Mutating an antibody Fv against a BEN domain-containing protein

The target is a BEN domain-containing protein from Hexacorallia.

Target sequence: MVENINLIQDVTTRSKKPTLYATALMLYLFSDEEMRESCVEPKENGKKKALDQSKINLIKKCIRIKFSEKVLEKRWSEIRSSMNQRCLDKLKIFRKNLPTDTSRD

Starting Fv, numbered sequentially along each chain: VH: QVQLQQPGAELVKPGASVRLSCKASGYTFTVYYMYWVRQRPGQGLQSIGGILPSDGKTNFNERFKTKATLTVDKSSSIAYLQLNSLTSEDSAVYYCTRGGPGNPTSGLHYWGQGTLVTVSA VL: DIQMTQTTSSLSASLGDRVTISCRASQDVDVRLNWYQQKPDGTVKLLIYYTDLLASGVSSRFSGSGSGTDYSLTIKNLEQEDIATYFCQQSRSLPLTFGGGTKLEIK

Predicted complex (target, then binder):
Amino acid sequence: MVENINLIQDVTTRSKKPTLYATALMLYLFSDEEMRESCVEPKENGKKKALDQSKINLIKKCIRIKFSEKVLEKRWSEIRSSMNQRCLDKLKIFRKNLPTDTSRD
Amino acid sequence: QVQLQQPGAELVKPGASVRLSCKASGYTFTVYYMYWVRQRPGQGLQSIGGILPSDGKTNFNERFKTKATLTVDKSSSIAYLQLNSLTSEDSAVYYCTRGGPGNPTSGLHYWGQGTLVTVSA
Amino acid sequence: DIQMTQTTSSLSASLGDRVTISCRASQDVDVRLNWYQQKPDGTVKLLIYYTDLLASGVSSRFSGSGSGTDYSLTIKNLEQEDIATYFCQQSRSLPLTFGGGTKLEIK
């Protein structure tokens, strides 16, 4: 289990934007493979996996400490959307990097 | 504060093995990958491999797969790099460095001071 | 393996100058590009992670930029303490790999 104090010390931000802090924490906590296969909170009928919710809860806790509970509550939808977009961006990059002769296998 | 303490130097004979230590403090040792990085004199940095102490899972740069063994002592928070069949080409500084929590592909946020290994001919 | 190339192996500049150190990856590393400073005594520290995020305690004179395969580290208002070798490193995929380093000297 990762301690919140270590995360706050390891991943810093000079931005006043909690969305940028959340996406920096994502890069620290998740591999590209995990991100491109997942989303933060999949819909009940969605085909995407959920990211590890214990790590998502650590991100929420870091935002609460660094900004405030009110910021987390008010802006979570925006933050979640930014995190989901980062997952989609990882999938897009993965698709661009596929070998050009993948038809052989 | 995160600290990674390494002995400053080791003098070893060709053909021998050596086990380098890295004592970690200031964080939860078991949940973060520990990496080892080699630097030969006048050369750049080469990743050797990493280990997650909680389950002992390792990854290796292929160049070091038979040269190096990574282990940990969870109770004392020490990571070990064992180097086998030493030659003069293994004379280098060896750093331990801590990666991200449970993420093998993260940045290397904290570094030990390095151990200079000299293999005497 | 992703190969990291720093074509400039050494660089000489004056105090107060602005310098840019380049790094190219053999594949898209998707912002997982980090920069390290190695002082002459061998001490290594993280400067920049994930392309442009400044590590804790690092001067804002350092900045990073880039995308895809091309990345750079910029140091402005060079100071004596900036004498060091600078390494880029990708953390997109295993094995983690470093560029060859750029040695900065100040005259």

All structures and binding effects here are model predictions, and experiments might show something different.

The first variant is H:Y32D (H: and L: mark the heavy and light chains, and unprefixed residues are the target's). This CDR-H1 tyrosine grazes V2, N6, D10 and Y28. The variant is expected to be a much weaker binder than the start, and it cannot be placed reliably on the target. Losing the large ring probably costs support, and an acid near D10 may add repulsion.

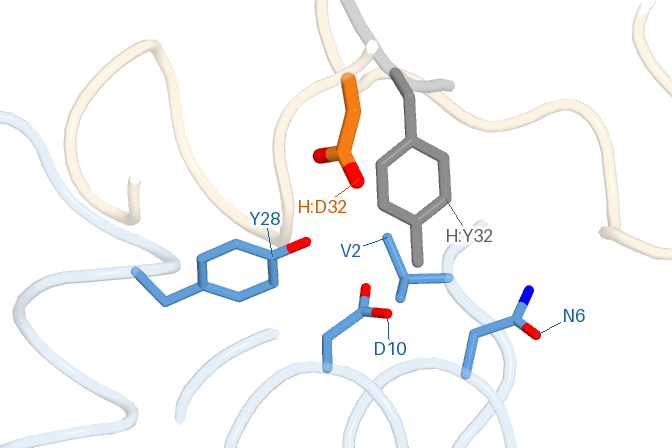
H:Y32D laid onto the earlier pose near V2, N6, D10 and Y28, with the old side chain gray, the new one orange and target residues blue. Dashes in these pictures mark polar contacts in a single prediction; the text follows the consensus of the predictions, so the two can differ.

H:Y32S replaces the same lightly touching tyrosine with a small, neutral residue. It ranks far worse, again with an uncertain binding mode. Charge alone therefore seems unable to explain the aspartate result, which points to the ring itself.

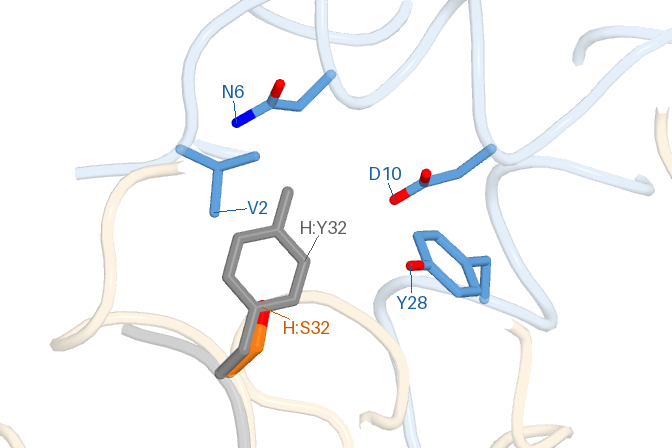
H:Y32S laid onto the earlier pose near V2, N6, D10 and Y28.

H:S106V alters a CDR-H3 serine that only brushes Y28. The mutation is expected to enhance affinity and is carried forward. Valine rests against Y28, plausibly because its branched, nonpolar side chain covers an aromatic surface better. Elsewhere, H:Y32 gains a hydrogen bond to D10, while H:Y110 loses its packing there.

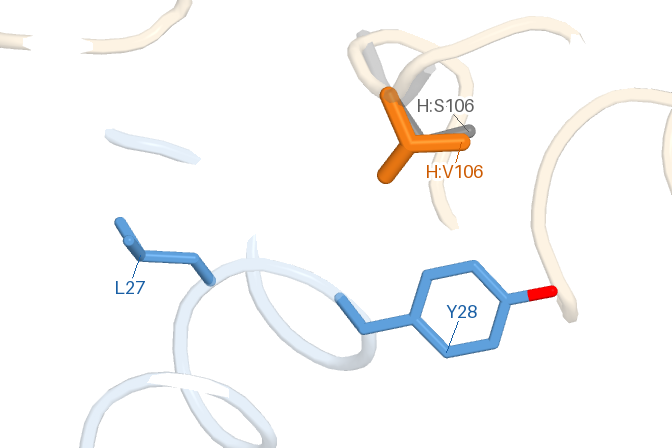
H:S106V with L27 and Y28.

H:G26L/H:V31L/L:D28E/L:D30E changes CDR-H1 and CDR-L1 together. H:G26 has no steady contact, and H:V31 touches M1. Both aspartates lie against I93, with L:D28 forming a salt bridge to K96 and L:D30 to R86 and K90. The variant is superior by the score and becomes the best design so far. The leucines graze N6 and E3, respectively. Both glutamates retain I93 and L:E30 retains K90, but the bridges to R86 and K96 disappear. These contacts offer no clear explanation, and this comparison cannot credit any one mutation.

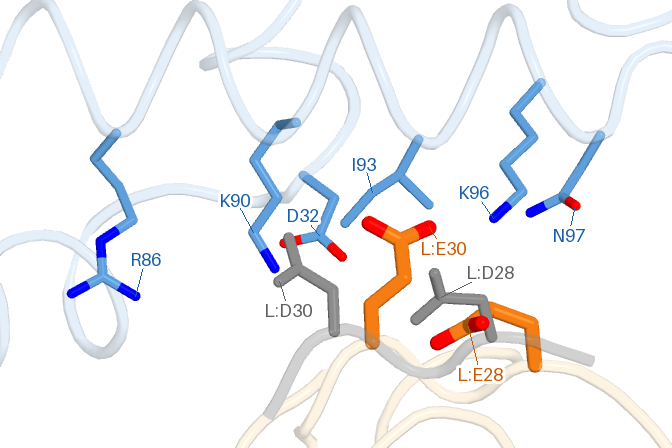
L:D30E and L:D28E with D32, R86, K90, I93, K96 and N97.

L:L53D puts an acid in CDR-L2, where leucine lightly touches A24. It is expected to reduce affinity sharply. Aspartate makes no lasting contact, and H:N103 loses a hydrogen bond to the L27 backbone. A charged group is probably a poor match for this small nonpolar patch.

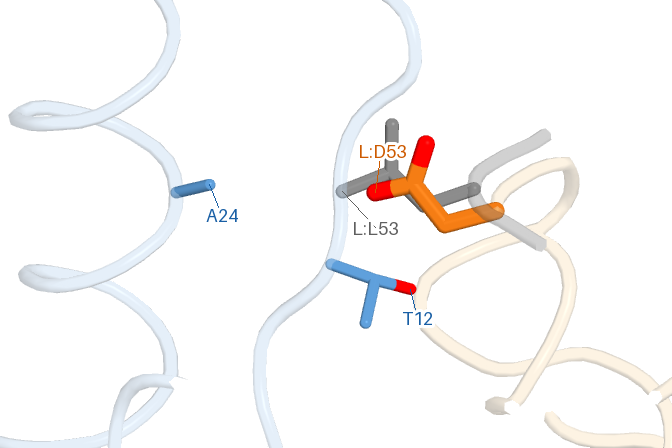
L:L53D with T12 and A24.

L:E30D restores the original aspartate. The glutamate it replaces lies against I93, near the like-charged D32, and binds K90 through a salt bridge and a backbone hydrogen bond. The reversion ranks far worse. Aspartate keeps all these interactions, so the contacts do not explain the drop, but the longer acid is evidently preferred in this background.

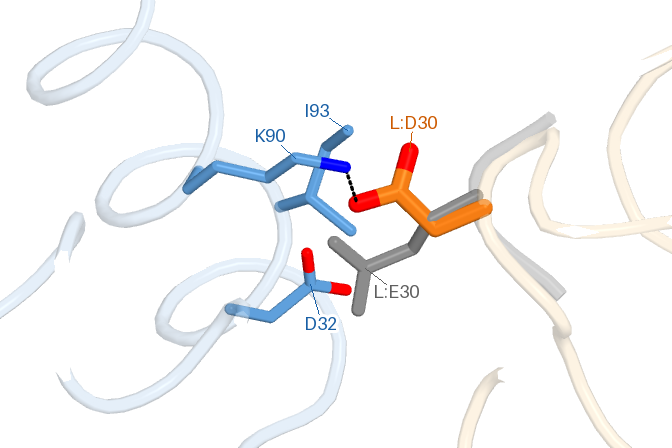
L:E30D with D32, K90 and I93.

H:G100S/H:N103L/L:L54V/L:S56E spans CDR-H3 and CDR-L2. H:G100 grazes Y28, and H:N103 hydrogen-bonds to the backbone of L27, Y28 and F30. L:L54 touches R14 and bonds to T12 through its own backbone, while L:S56 brushes Q9 and T12. The variant is far inferior by the score and has no dependable pose. Leucine cannot reproduce the asparagine's side-chain hydrogen bonds, though any of the mutations could contribute.

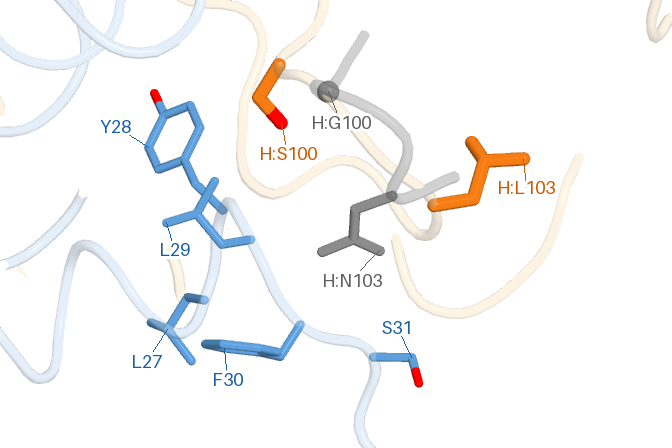
H:N103L and H:G100S with L27, Y28, L29, F30 and S31.

H:P101T replaces a CDR-H3 proline that sits against Y28. It is expected to be a much weaker binder, and its placement becomes uncertain. Proline may both supply a nonpolar surface and hold the loop in shape.

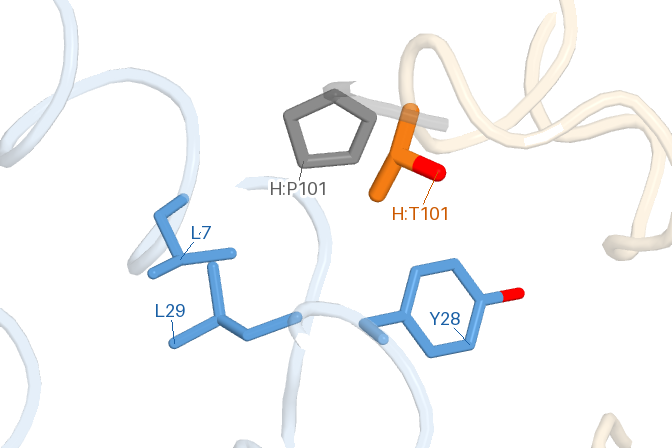
H:P101T with L7, Y28 and L29.

H:R98F exchanges a CDR-H3 arginine that forms a salt bridge with D10 and a hydrogen bond with Y28. It ranks far worse, with no trustworthy pose. Phenylalanine can make neither interaction, suggesting that this site needs a positively charged hydrogen-bond donor.

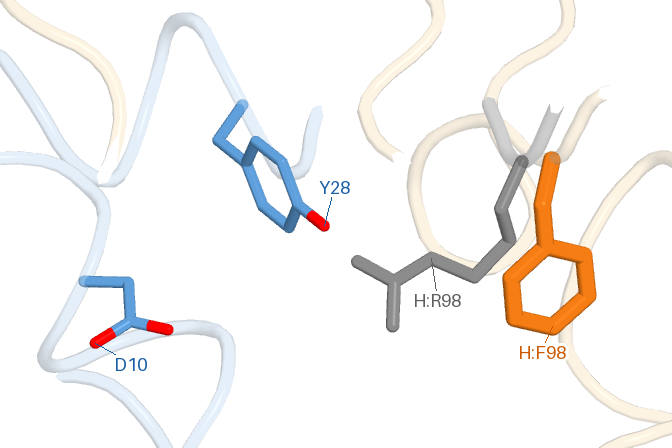
H:R98F with D10 and Y28.

L:V31N changes a CDR-L1 valine that has no steady target contact. It is expected to enhance affinity and joins the best design so far. Asparagine also stays clear of the target. However, L:Y50 gains a hydrogen bond to K90 and L:S56 to the Q9 backbone, while H:N103 and L:Y49 lose bonds to the backbone of L27 and T12, respectively. The benefit is presumably indirect, perhaps through loop positioning.

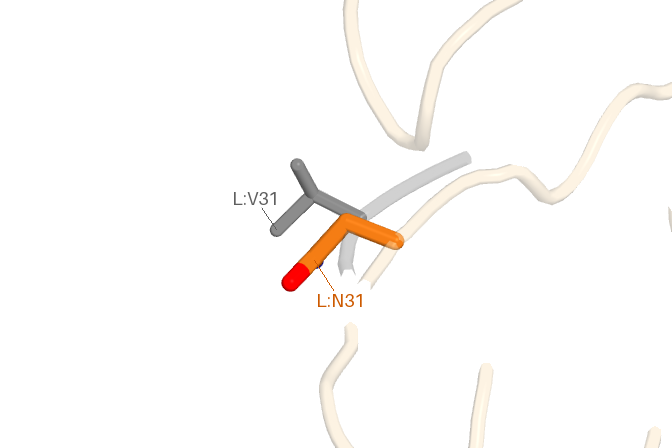
Close-up of L:V31N, with no target residue near enough to be drawn.

H:R98E/H:G99F/L:E30M/L:L53F replaces the arginine bound to D10 and Y28, a glycine grazing Y28, the glutamate against I93 and the leucine against A24. The variant is far inferior by the score and cannot be positioned with confidence. Reversing the charge beside D10 is a likely cause, consistent with H:R98F, but the effects cannot be separated.

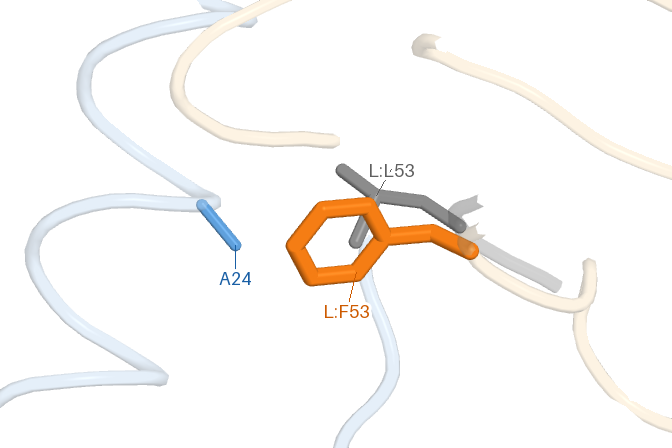
L:L53F laid onto the earlier pose beside A24.

H:P101V returns to the proline, which now contacts both Y28 and L29. It is expected to reduce affinity greatly. Valine keeps Y28 but loses L29. Together with the threonine result, this suggests that the ring's shape and rigidity matter beyond nonpolar character.

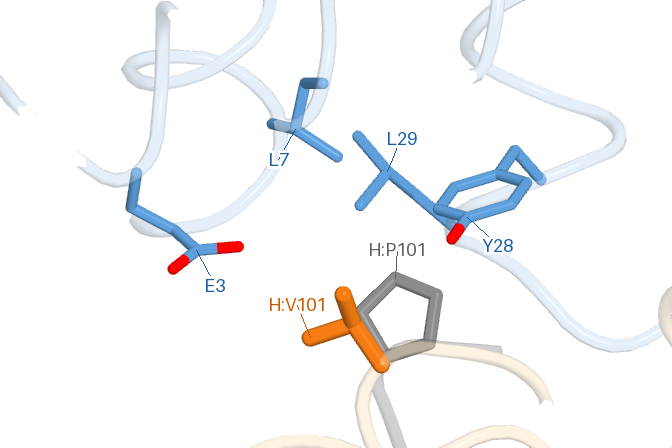
H:P101V with E3, L7, Y28 and L29.

L:R32K keeps the charge of a CDR-L1 arginine that lies near K90, forms a salt bridge with target D32 and hydrogen-bonds to the backbone of L27 and F30. It ranks far worse. Lysine preserves the salt bridge but loses the backbone bonds. Arginine's broad guanidinium group can serve several acceptors at once, which probably accounts for the difference.

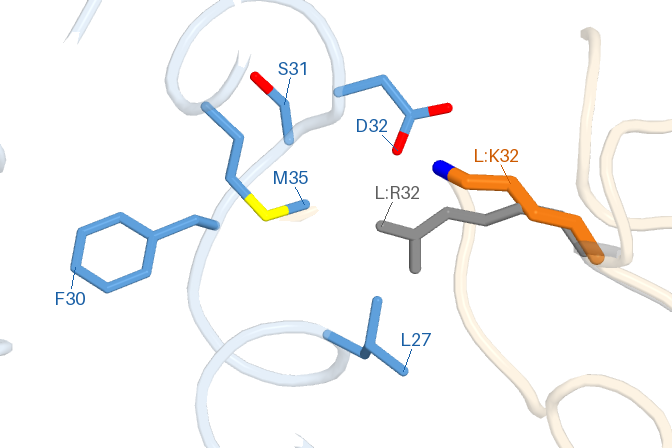
L:R32K with L27, F30, S31, D32 and M35.

L:Y49R alters a framework tyrosine in light contact with D10, V11 and T12. It ranks about the same and is not retained. Arginine bonds to the D10 backbone and touches Y28, and several heavy-chain residues meet I5. These gains may be offset by lost contacts, including H:T28 with E3 and H:H109 with Y28.

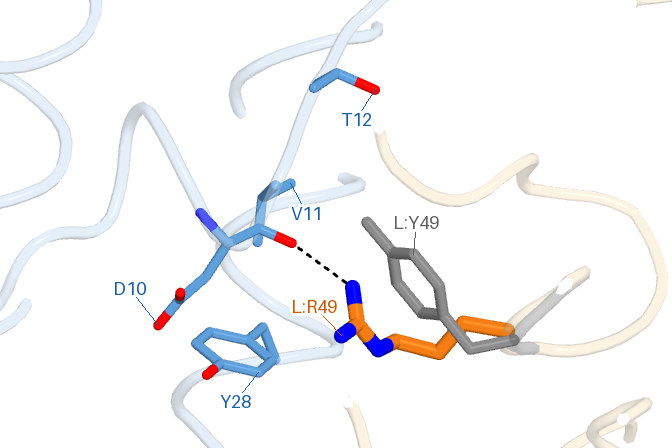
L:Y49R with D10, V11, T12 and Y28.

H:Y32R revisits the CDR-H1 tyrosine, which now lies against E3 and hydrogen-bonds to it. The variant is expected to be a much weaker binder. Arginine forms a salt bridge with E3, but H:T28 loses its hydrogen bond to E3, and H:R98 and H:N103 lose theirs to Y28, despite new Y28 contacts from H:H109 and L:Y49. As with aspartate and serine, removing the ring seems to unsettle the surrounding interface.

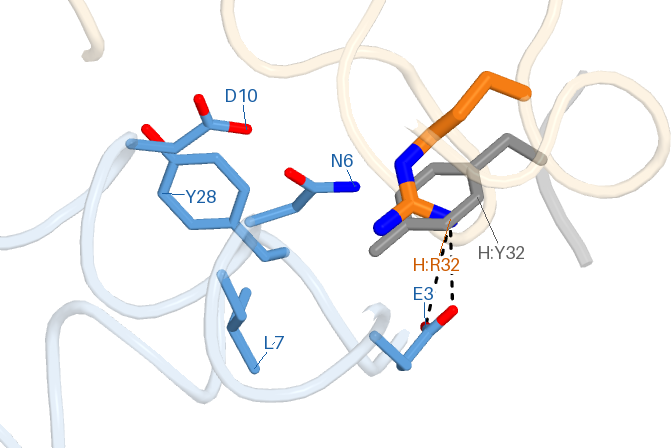
H:Y32R with E3, N6, L7, D10 and Y28.

H:T28K/H:N103S/H:H109K/H:Y110N changes CDR-H1 and CDR-H3. H:T28 hydrogen-bonds to E3, H:N103 to the backbone of Y28 and F30, and H:Y110 to D10, while H:H109 rests on Y28. The variant ranks far worse and yields no reliable complex. Disturbing so many contacts together is the likely reason, with no single mutation identifiable as the cause.

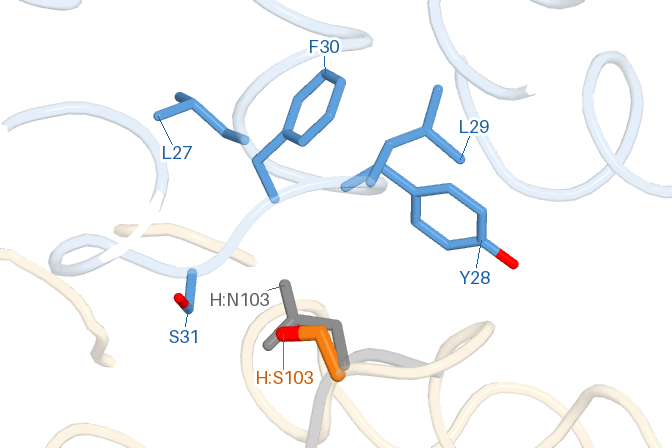
H:N103S with L27, Y28, L29, F30 and S31.

H:P101G/L:R32D/L:L54S/L:L96H replaces the proline against Y28 and L29, the arginine bound to L27, F30 and D32, the leucine whose backbone bonds to T12, and a CDR-L3 leucine without steady contact. It is far inferior by the score, and its binding mode is uncertain. A looser CDR-H3 and an acid facing target D32 are plausible causes, although neither is isolated here.

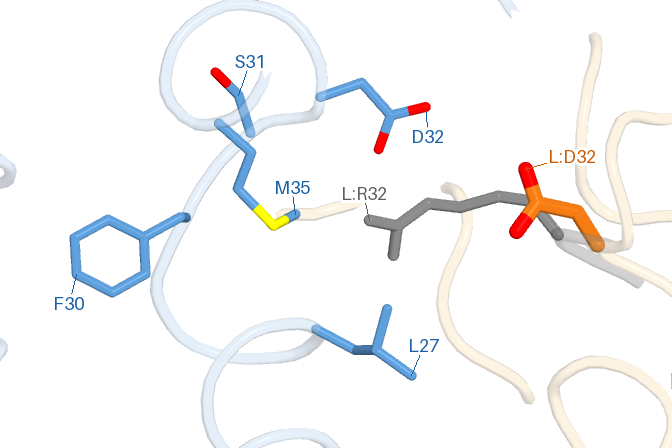
L:R32D with L27, F30, S31, D32 and M35.

The best design overall combines H:G26L/H:V31L/H:S106V with L:D28E/L:D30E/L:V31N. It ranks far better than the start, and its interface is predicted with confidence.

Final sequence: VH: QVQLQQPGAELVKPGASVRLSCKASLYTFTLYYMYWVRQRPGQGLQSIGGILPSDGKTNFNERFKTKATLTVDKSSSIAYLQLNSLTSEDSAVYYCTRGGPGNPTVGLHYWGQGTLVTVSA VL: DIQMTQTTSSLSASLGDRVTISCRASQEVENRLNWYQQKPDGTVKLLIYYTDLLASGVSSRFSGSGSGTDYSLTIKNLEQEDIATYFCQQSRSLPLTFGGGTKLEIK

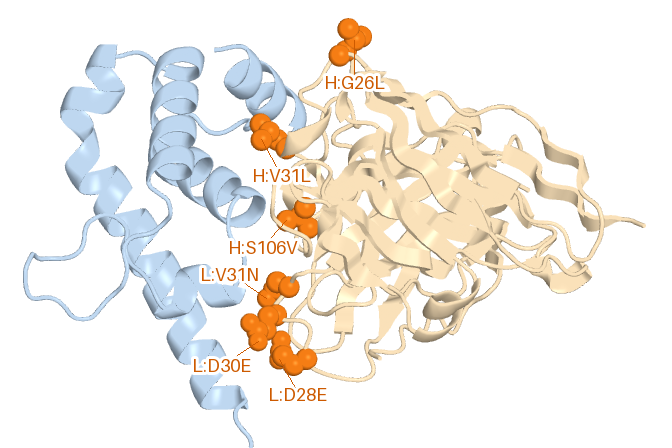
The final complex, with the target pale blue, the binder pale orange and side chains that differ from the start as orange spheres.

The predictions favor a binder built around target Y28 and its neighbors. Nonpolar surface from proline at H:101 and valine at H:106 covers Y28, assisted by H:H109. Arginine at H:98 links Y28 to D10, which also hydrogen-bonds with H:Y110. The backbone from L27 to F30 calls for hydrogen-bond donors, namely arginine at L:32, which also pairs with target D32, and probably asparagine at H:103, which was changed only in combinations.

Around this core, the predictions favor tyrosine at H:32 beside E3, leucine at L:53 beside A24, glutamate over aspartate at L:30 beside I93, and asparagine at L:31 despite its lack of direct contact. L:49 accepts either tyrosine or arginine. The changes to avoid are removing the rings at H:32 or H:101, giving up the arginine at H:98, placing an acid beside A24, and substituting lysine at L:32, where positive charge alone appears insufficient.